User: The target is a thermonuclease family protein from Brachyspira, possibly just one domain of it, and the binder is a nanobody. How does the starting design sit on it?

Target: MDGDTISYNNNLYRFIGIDAPELEQVYGKEARDYVSNLIKNSDKVSMLVSSYDIFDRILCHVLIDDVPLAYYMIEEKLAKETVLKYGDNGFSEIASNIVYLSKFQGRRKFTDPARYRRENR

Starting nanobody: QVQLVESGGGLVRPGGSLRLSCAASGSLSNFRNTGWYRQAPGKQRELVARIIPGGLLNYADSVKGRFTISRDNAKNAVYLQMNSLKPEDTAVYYCNAIDRRRITVKYWGQGTQVTVSS

Predicted structure:
């Protein structure tokens, strides 16, 4: 599990609309721990499923007490938004809010996770 | 130590209005979420309205269009304007806030009774 994926009942879930630092990146463990704490300390966790990616991960929004987890991740600067590149995945209101919240962020504190993956594999 | 104190509850006829206030003992900027929940006798506590990241608003479907949540940062207060009240809105209303830095820490008020009856 890292800042934009979870494992549950032998399924891998990938959070849509955001990209979190890899575990070995600066802030990677912080992003993972923040996601874990949001889930652990919620009264209700649910999912809005979009589709599967080429790795058979379930593409979804996770809702923490009915609030998209992505909103918290963007507000805390623990993920970058990916909506402008990849679209809304069928959830236009959530996607618009992710973009809105990202406009009030400063610069990211970590290398773009996609770039990091290329440079370190 | 943070305290939340609700006020503004009472008895009102169907179709009437009430405004609930929640006074916080500290700055509202210390919270990531602030909002209102309610609990009717024999039922679970349910979300009514809340302010979430970025000042975004989140309402229960049953109150959309009738209730409005707002905040006044200068007064460290959160408000719930309740219009077009119905008997099914009868409940104890609780103010809630979640600490921004200590995400495991949630604060609850003691509640204020709202009764909608003929």
């Amino acid at each position: 599990m890292d800042g934009d994926t979870i494992s549950y009942n032998n399924n891998l879930y990938r959070f849509i609309g955001i990209d979190a630092p890899e575990l070995e990146q600066v802030y990677g463990k912080e992003a993972r721990d923040y996601v874990s704490n949001l889930i652990k300390n919620s009264d209700k966790v649910s999912m809005l499923v979009s589709s599967y990616d080429i790795f058979d991960r379930i593409l979804c929004h996770v809702l923490i007490d009915d609030v998209p987890l992505a909103y918290y991740m963007i507000e805390e600067k623990l993920a970058k938004e990916t909506v402008l590149k990849y679209g809304d995945n069928g959830f236009s209101e959530i996607a618009s809010n992710i973009v809105y919240l990202s406009k009030f962020q400063g610069r990211r504190k970590f290398t773009d996770p996609a770039r990091y993956r290329r440079e370190n594999r | 130590q943070v305290q939340l104190v609700e006020s503004g509850g009472g008895l009102v006829r169907p179709g009437g209005s009430l405004r609930l206030s929640c006074a916080a003992s500290g700055s509202l900027s210390n919270f990531r979420n602030t909002g209102w929940y309610r609990q009717a006798p024999g039922k679970q506590r349910e979300l009514v309205a809340r302010i979430i990241p970025g000042g975004l608003l989140n309402y229960a479907d049953s109150v959309k269009g009738r209730f409005t949540i707002s905040r006044d940062n200068a007064k460290n207060a959160v408000y719930l304007q309740m219009n077009s009240l119905k008997p099914e809105d009868t409940a104890v209303y609780y103010c809630n806030a979640i600490d921004r830095r200590r995400i495991t820490v949630k604060y609850w008020g003691q509640g204020t009774q709202v009764t909608v009856s003929s």

Model: All structures and binding effects here come from computation, not measurement. Numbering is sequential along each chain, with no antibody scheme.

The nanobody covers a mostly helical surface. In CDR2, Ile52, Pro53 and Leu56 gather around target Tyr71, while nearby Arg50 hydrogen-bonds to the backbone of target Asp65. In CDR1, Arg32 and Asn33 meet target Tyr72. In CDR3, Arg100 pairs with target Glu75, Ile103 rests on target Tyr34, Asn37 and Leu38, and Thr104 and Lys106 reach target Asn41. This design is the first incumbent, the best so far, on which each edit is made.

User: I'm worried I52R might wreck binding. Should I be?

Model: Yes, binding is predicted to worsen. Ile52 lies against target Val67 and Tyr71, and with arginine no reliable pose emerges. A long, charged side chain probably suits that nonpolar patch poorly.

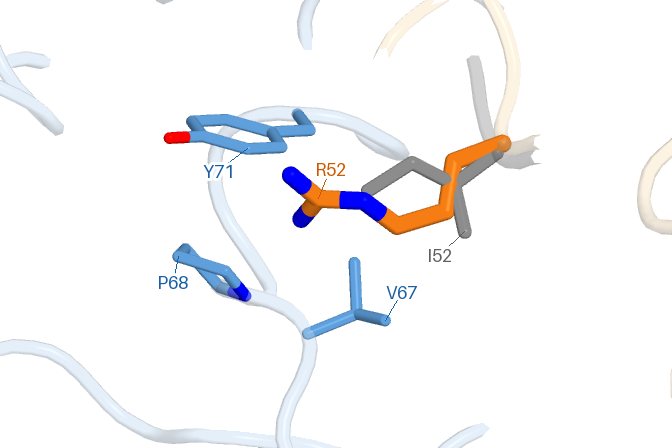
I52R laid onto the earlier pose near target Val67, Pro68 and Tyr71, with the old side chain gray, the new one orange and target residues blue. The close-ups each come from a single predicted structure, whose polar contacts are dashed; the description keeps to bonds found in a majority of the models.

User: Tell me whether the R100K variant gains or loses affinity.

Model: Neither; predicted affinity is about unchanged. Arg100's salt bridge to target Glu75 gives way to a lysine that only grazes target Glu76. Binder Arg32 now pairs with target Glu75, and binder Lys106 with target Asp65, which may compensate. Arginine stays.

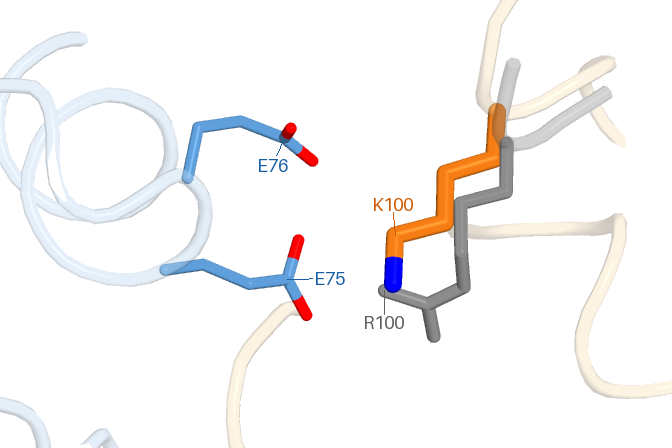
R100K beside target Glu75 and Glu76.

User: Would the N33L variant bind more weakly than the incumbent, or more strongly?

Model: More weakly, the prediction says. Asn33 in CDR1 hydrogen-bonds to target Tyr72. Leucine is similar in size but cannot make that bond, which may be why the complex has no dependable pose.

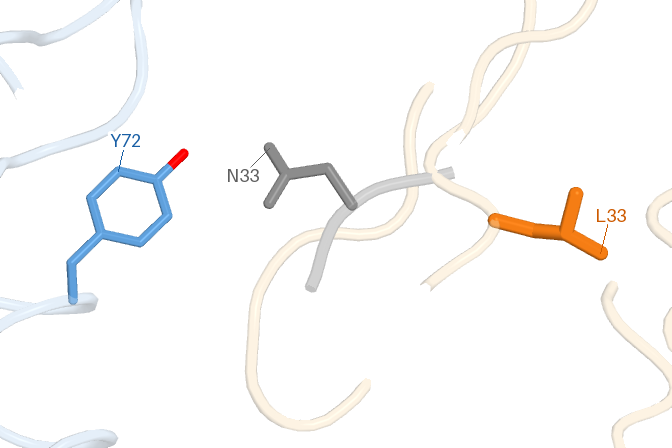
N33L laid onto the earlier pose near target Tyr72.

User: Does N33S cost us anything in binding?

Model: Yes, some predicted binding is lost, and the pose is again uncertain. Serine can hydrogen-bond but is shorter, so the link to target Tyr72 may need asparagine's reach as well as its polarity.

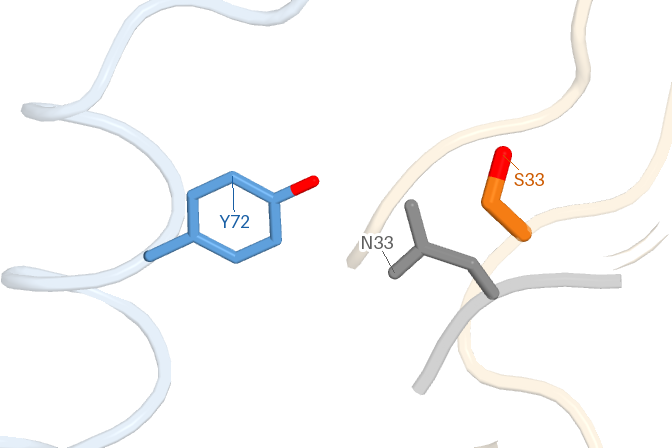
N33S beside target Tyr72.

User: If V105A were made, would you call the result a stronger or weaker binder?

Model: Stronger, as modelled, so it becomes the incumbent. Neither valine nor alanine at this CDR3 position keeps steady contact with the target. Binder Arg100 gains packing against target Glu75, so the smaller side chain may help indirectly, by letting the loop settle differently.

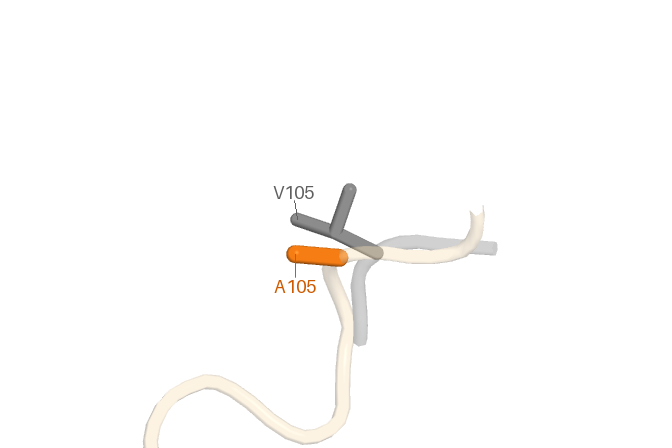
V105A, with no target residue close enough to draw.

User: Should I worry that T104D might wreck binding?

Model: No, it is predicted to enhance it, and the edit is carried forward. In the incumbent, Thr104 only brushes target Asn41, and aspartate does likewise. Binder Lys106 gains a salt bridge to target Asp43, but contacts at position 104 itself don't explain the improvement.

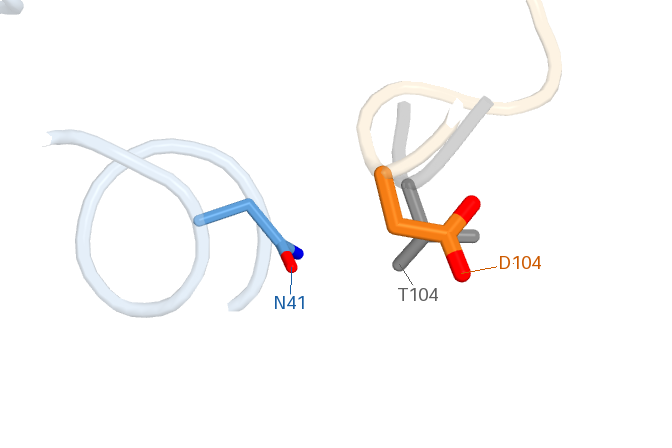
T104D beside target Asn41.

User: Does the P53L variant gain or lose affinity?

Model: It loses a great deal of predicted affinity. Pro53 nestles against target Tyr71, Tyr72 and Glu75, whereas leucine yields no trustworthy pose. Proline's compact ring probably both fits that space and holds CDR2 in shape.

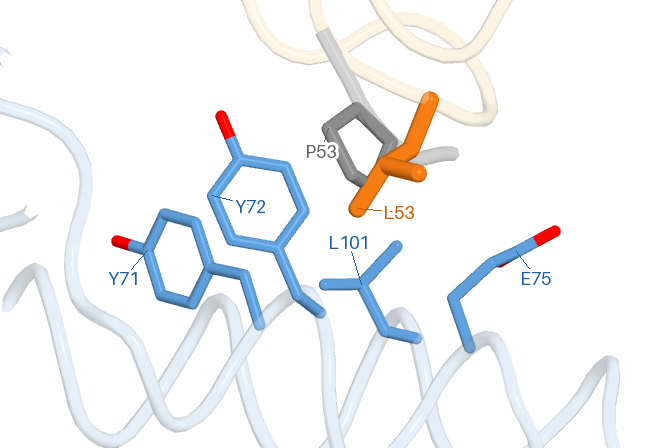
P53L among target Tyr71, Tyr72, Glu75 and Leu101.

User: Would L56D bind more weakly or more strongly than the incumbent?

Model: Far more weakly, by prediction. Leu56 packs against target Tyr71, Asn97 and Tyr100, and the aspartate variant finds no convincing pose. Putting a short, charged group between aromatic rings likely sacrifices hydrophobic contact and is costly in itself.

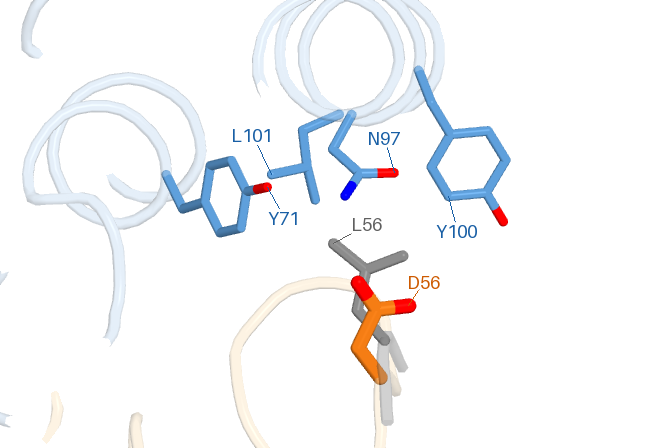
L56D among target Tyr71, Asn97, Tyr100 and Leu101.

User: Is there a binding cost to D104R?

Model: No, predicted binding holds. Where aspartate skimmed target Asn41, arginine hydrogen-bonds to it through backbone. Binder Arg101 picks up target Tyr34 and Glu76, while binder Ile103 lets go of target Asn37 and Leu38. Since reversing the charge changes so little, negative charge seems unnecessary here. Aspartate stays.

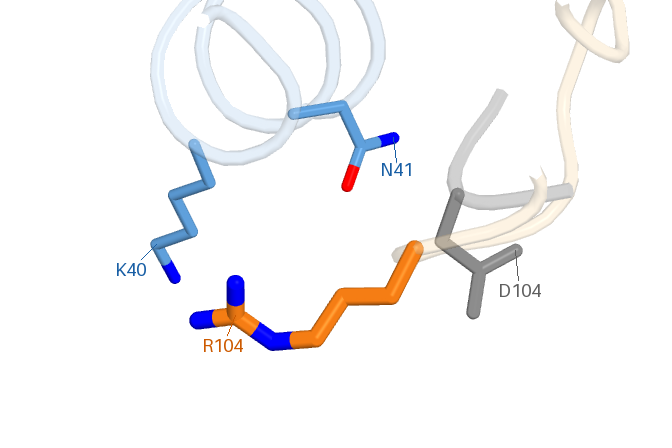
D104R beside target Lys40 and Asn41.

User: With R32L, would you call the binder stronger or weaker?

Model: Neither; it is computed to be comparable, so the incumbent stands. Arg32 now both packs against and hydrogen-bonds to target Tyr72, and leucine keeps only the packing. Binder Arg100's packing on target Glu75 and binder Lys106's bridge to target Asp43 also go, so these look dispensable.

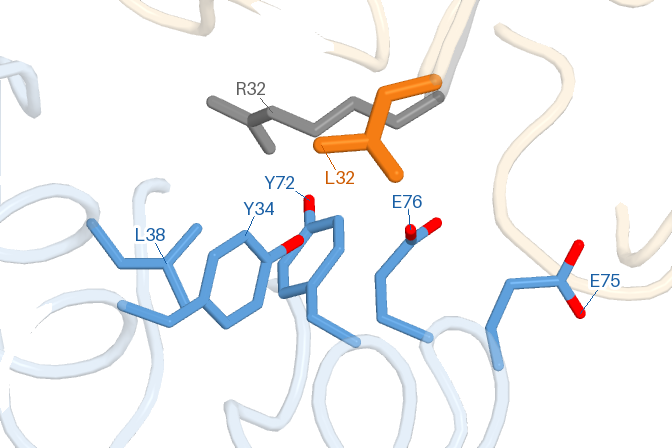
R32L near target Tyr34, Leu38, Tyr72, Glu75 and Glu76.

User: I'm worried about G54P. Should I be?

Model: Yes, binding is predicted to worsen sharply. In the incumbent, Gly54 makes a backbone hydrogen bond to target Tyr100; with proline, no credible pose forms. Proline lacks a backbone NH and cannot adopt many of glycine's conformations, either of which could disrupt this CDR2 turn.

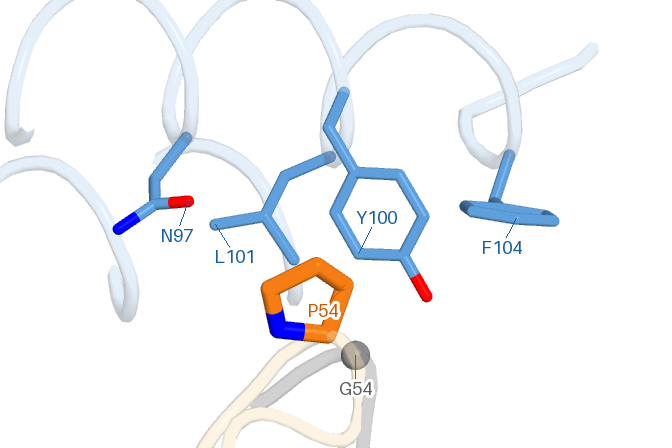
G54P laid onto the earlier pose near target Asn97, Tyr100, Leu101 and Phe104.

User: Tell me whether R100N gains or loses affinity.

Model: It loses affinity in the model. The incumbent's Arg100 leans on target Glu75 and forms a salt bridge with Glu76. Asparagine instead packs against target Tyr34 and Leu38 and hydrogen-bonds to Asn37 and Asn41. The pose shifts, separating binder Ile52 from target Tyr71. Since lysine was tolerated, a long, positive side chain may help keep the binder in register.

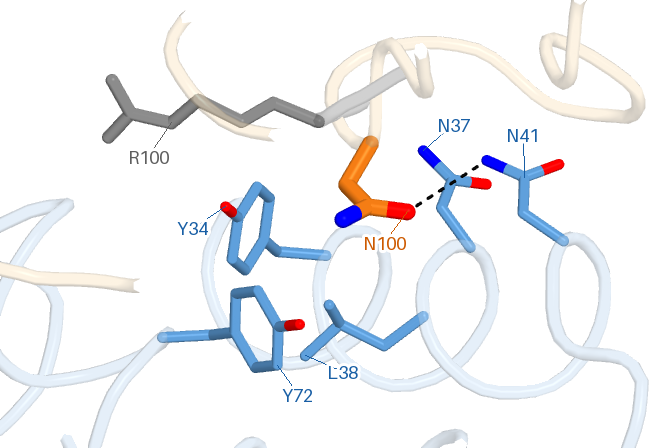
R100N near target Tyr34, Asn37, Leu38, Asn41 and Tyr72, with the old binder laid onto the new pose.

User: Would R32S bind more weakly than the incumbent, or more strongly?

Model: Probably neither; the predictions are roughly equal. Serine still touches target Tyr72 without arginine's hydrogen bond, and neighbors adjust, with binder Gly54 switching from target Tyr100 to Glu75. Position 32 appears to need neither charge nor length. The incumbent keeps arginine.

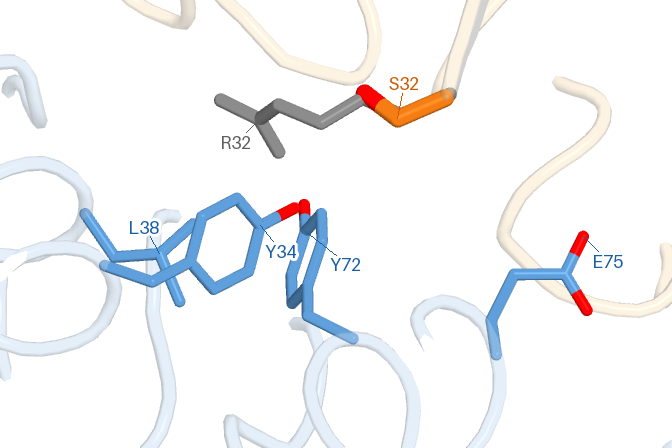
R32S near target Tyr34, Leu38, Tyr72 and Glu75.

User: Does P53V cost us anything?

Model: Yes, much of the predicted binding is lost. Proline's seat against target Tyr71, Tyr72 and Glu75 gives way to an unresolved pose. Valine is nonpolar and close to proline in size, which suggests that the ring's shape or backbone constraint is what matters.

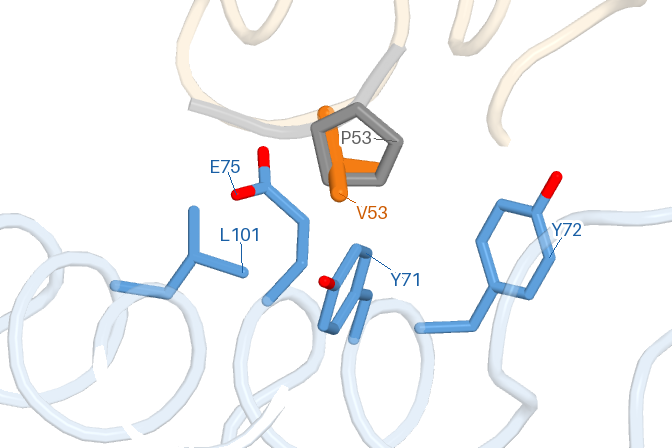
P53V among target Tyr71, Tyr72, Glu75 and Leu101.

User: If L56Q were made, would the binder be stronger or weaker?

Model: Much weaker, as computed. Glutamine only skims target Tyr71 and Asn97 and loses leucine's contact with target Tyr100. Binder Gly54's bond to that tyrosine goes too, though binder Pro53 gains target Leu101. Even an uncharged polar group seems unsuited to this hollow.

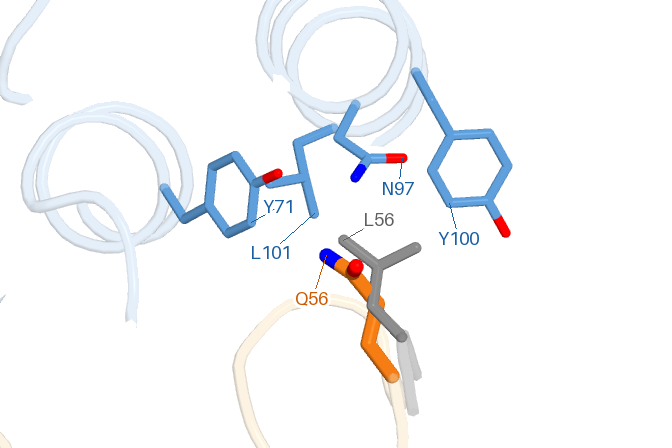
L56Q among target Tyr71, Asn97, Tyr100 and Leu101.

User: Might L56I wreck binding?

Model: It is predicted to worsen it, though less than the polar replacements. Isoleucine keeps leucine's contacts with target Tyr71, Asn97 and Tyr100 and adds Leu101, so the contacts don't explain the decline. Branching nearer the backbone may fit less comfortably.

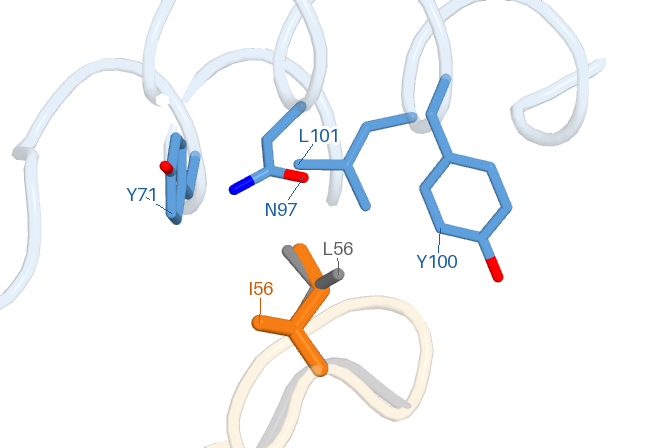
L56I among target Tyr71, Asn97, Tyr100 and Leu101.

User: Does the D104V variant gain affinity or lose it?

Model: Neither; modelled affinity is about the same. Valine rests on target Asn41, which aspartate hardly reached. Binder Arg32 forms salt bridges with target Glu75 and Glu76 as binder Arg100 releases them, so the arginines may cover for each other. Aspartate is retained.

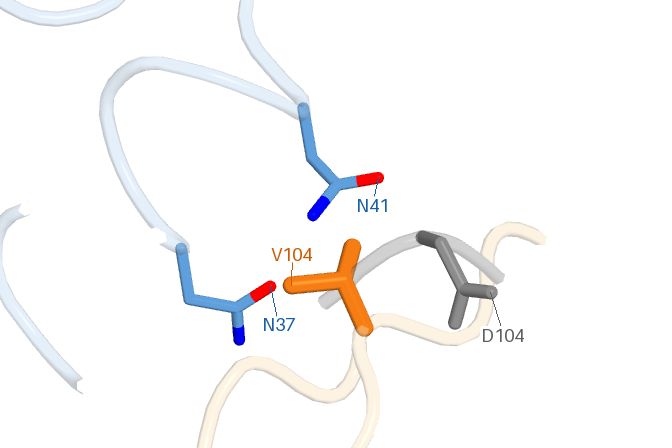
D104V beside target Asn37 and Asn41.

User: Would P53R be weaker or stronger than the incumbent?

Model: Far weaker, the model predicts. Proline's packing against target Tyr71, Tyr72 and Glu75 is replaced by no pose worth trusting. Arginine might in principle pair with that glutamate, but like leucine and valine it lacks the ring this site seems to need.

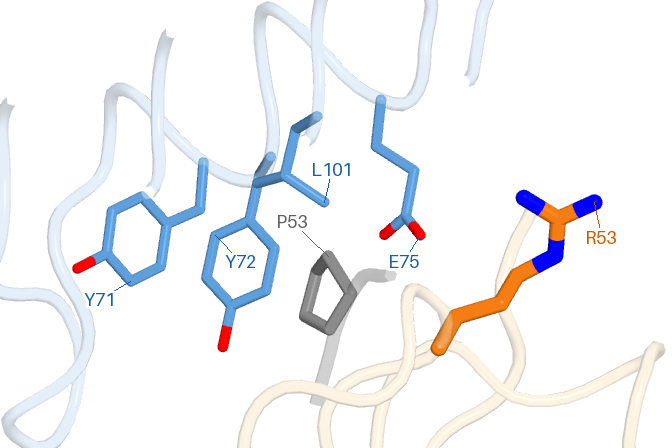
P53R among target Tyr71, Tyr72, Glu75 and Leu101.

User: Does I98A cost us any binding?

Model: No, it gains predicted binding and becomes the incumbent. Position 98 in CDR3 has no lasting target contact before or after. Binder Asn33 gains packing on target Tyr72, and binder Arg100 on target Glu76, while binder Arg32's hydrogen bond to that tyrosine and binder Lys106's bridge to target Asp43 disappear. Removing bulk may let the loops sit more snugly.

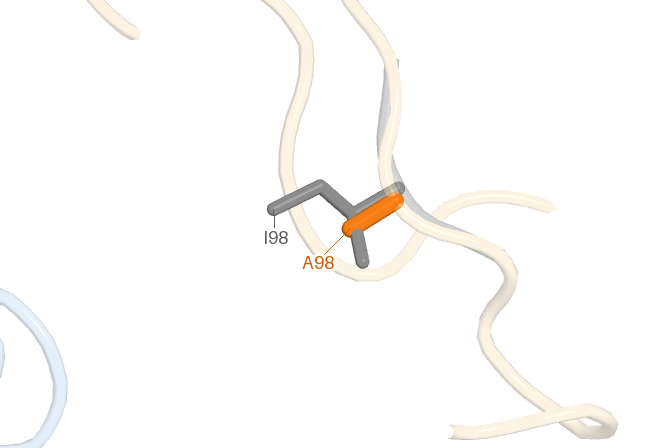
I98A, with no target residue close enough to draw.

User: Which design comes out best, and what does this target want?

Model: The best carries I98A+T104D+V105A. It is predicted to bind far better than the start, with a confidently modelled interface.

Final nanobody: QVQLVESGGGLVRPGGSLRLSCAASGSLSNFRNTGWYRQAPGKQRELVARIIPGGLLNYADSVKGRFTISRDNAKNAVYLQMNSLKPEDTAVYYCNAADRRRIDAKYWGQGTQVTVSS

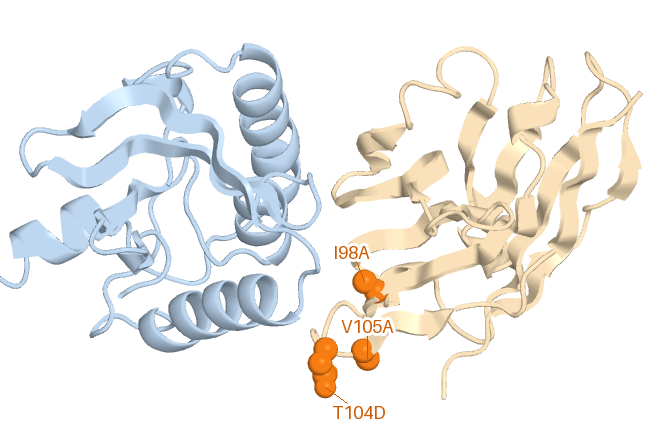
The final complex, with the target pale blue, the binder pale orange and the side chains changed by I98A+T104D+V105A as orange spheres.

The predictions favor preserving the CDR2 core around target Tyr71: nonpolar Ile52 against target Val67, the Pro53 ring beside target Tyr72, flexible Gly54, and Leu56 against target Asn97, Tyr100 and Leu101. They also favor binder Asn33 for its hydrogen bond to target Tyr72, and a long, positive side chain at binder position 100, near target Glu75 and Glu76. Binder Arg50, Ile103 and Lys106 contribute contacts but are untested.

Binder positions 32 and 104 tolerate varied chemistry. The predicted gains come from CDR3 residues with little or no target contact, including trimming positions 98 and 105 to alanine. The predictions argue against replacing the binder's Pro53 or Asn33, and against charge at its position 52, proline at 54, polar or beta-branched side chains at 56, and a short, neutral one at 100.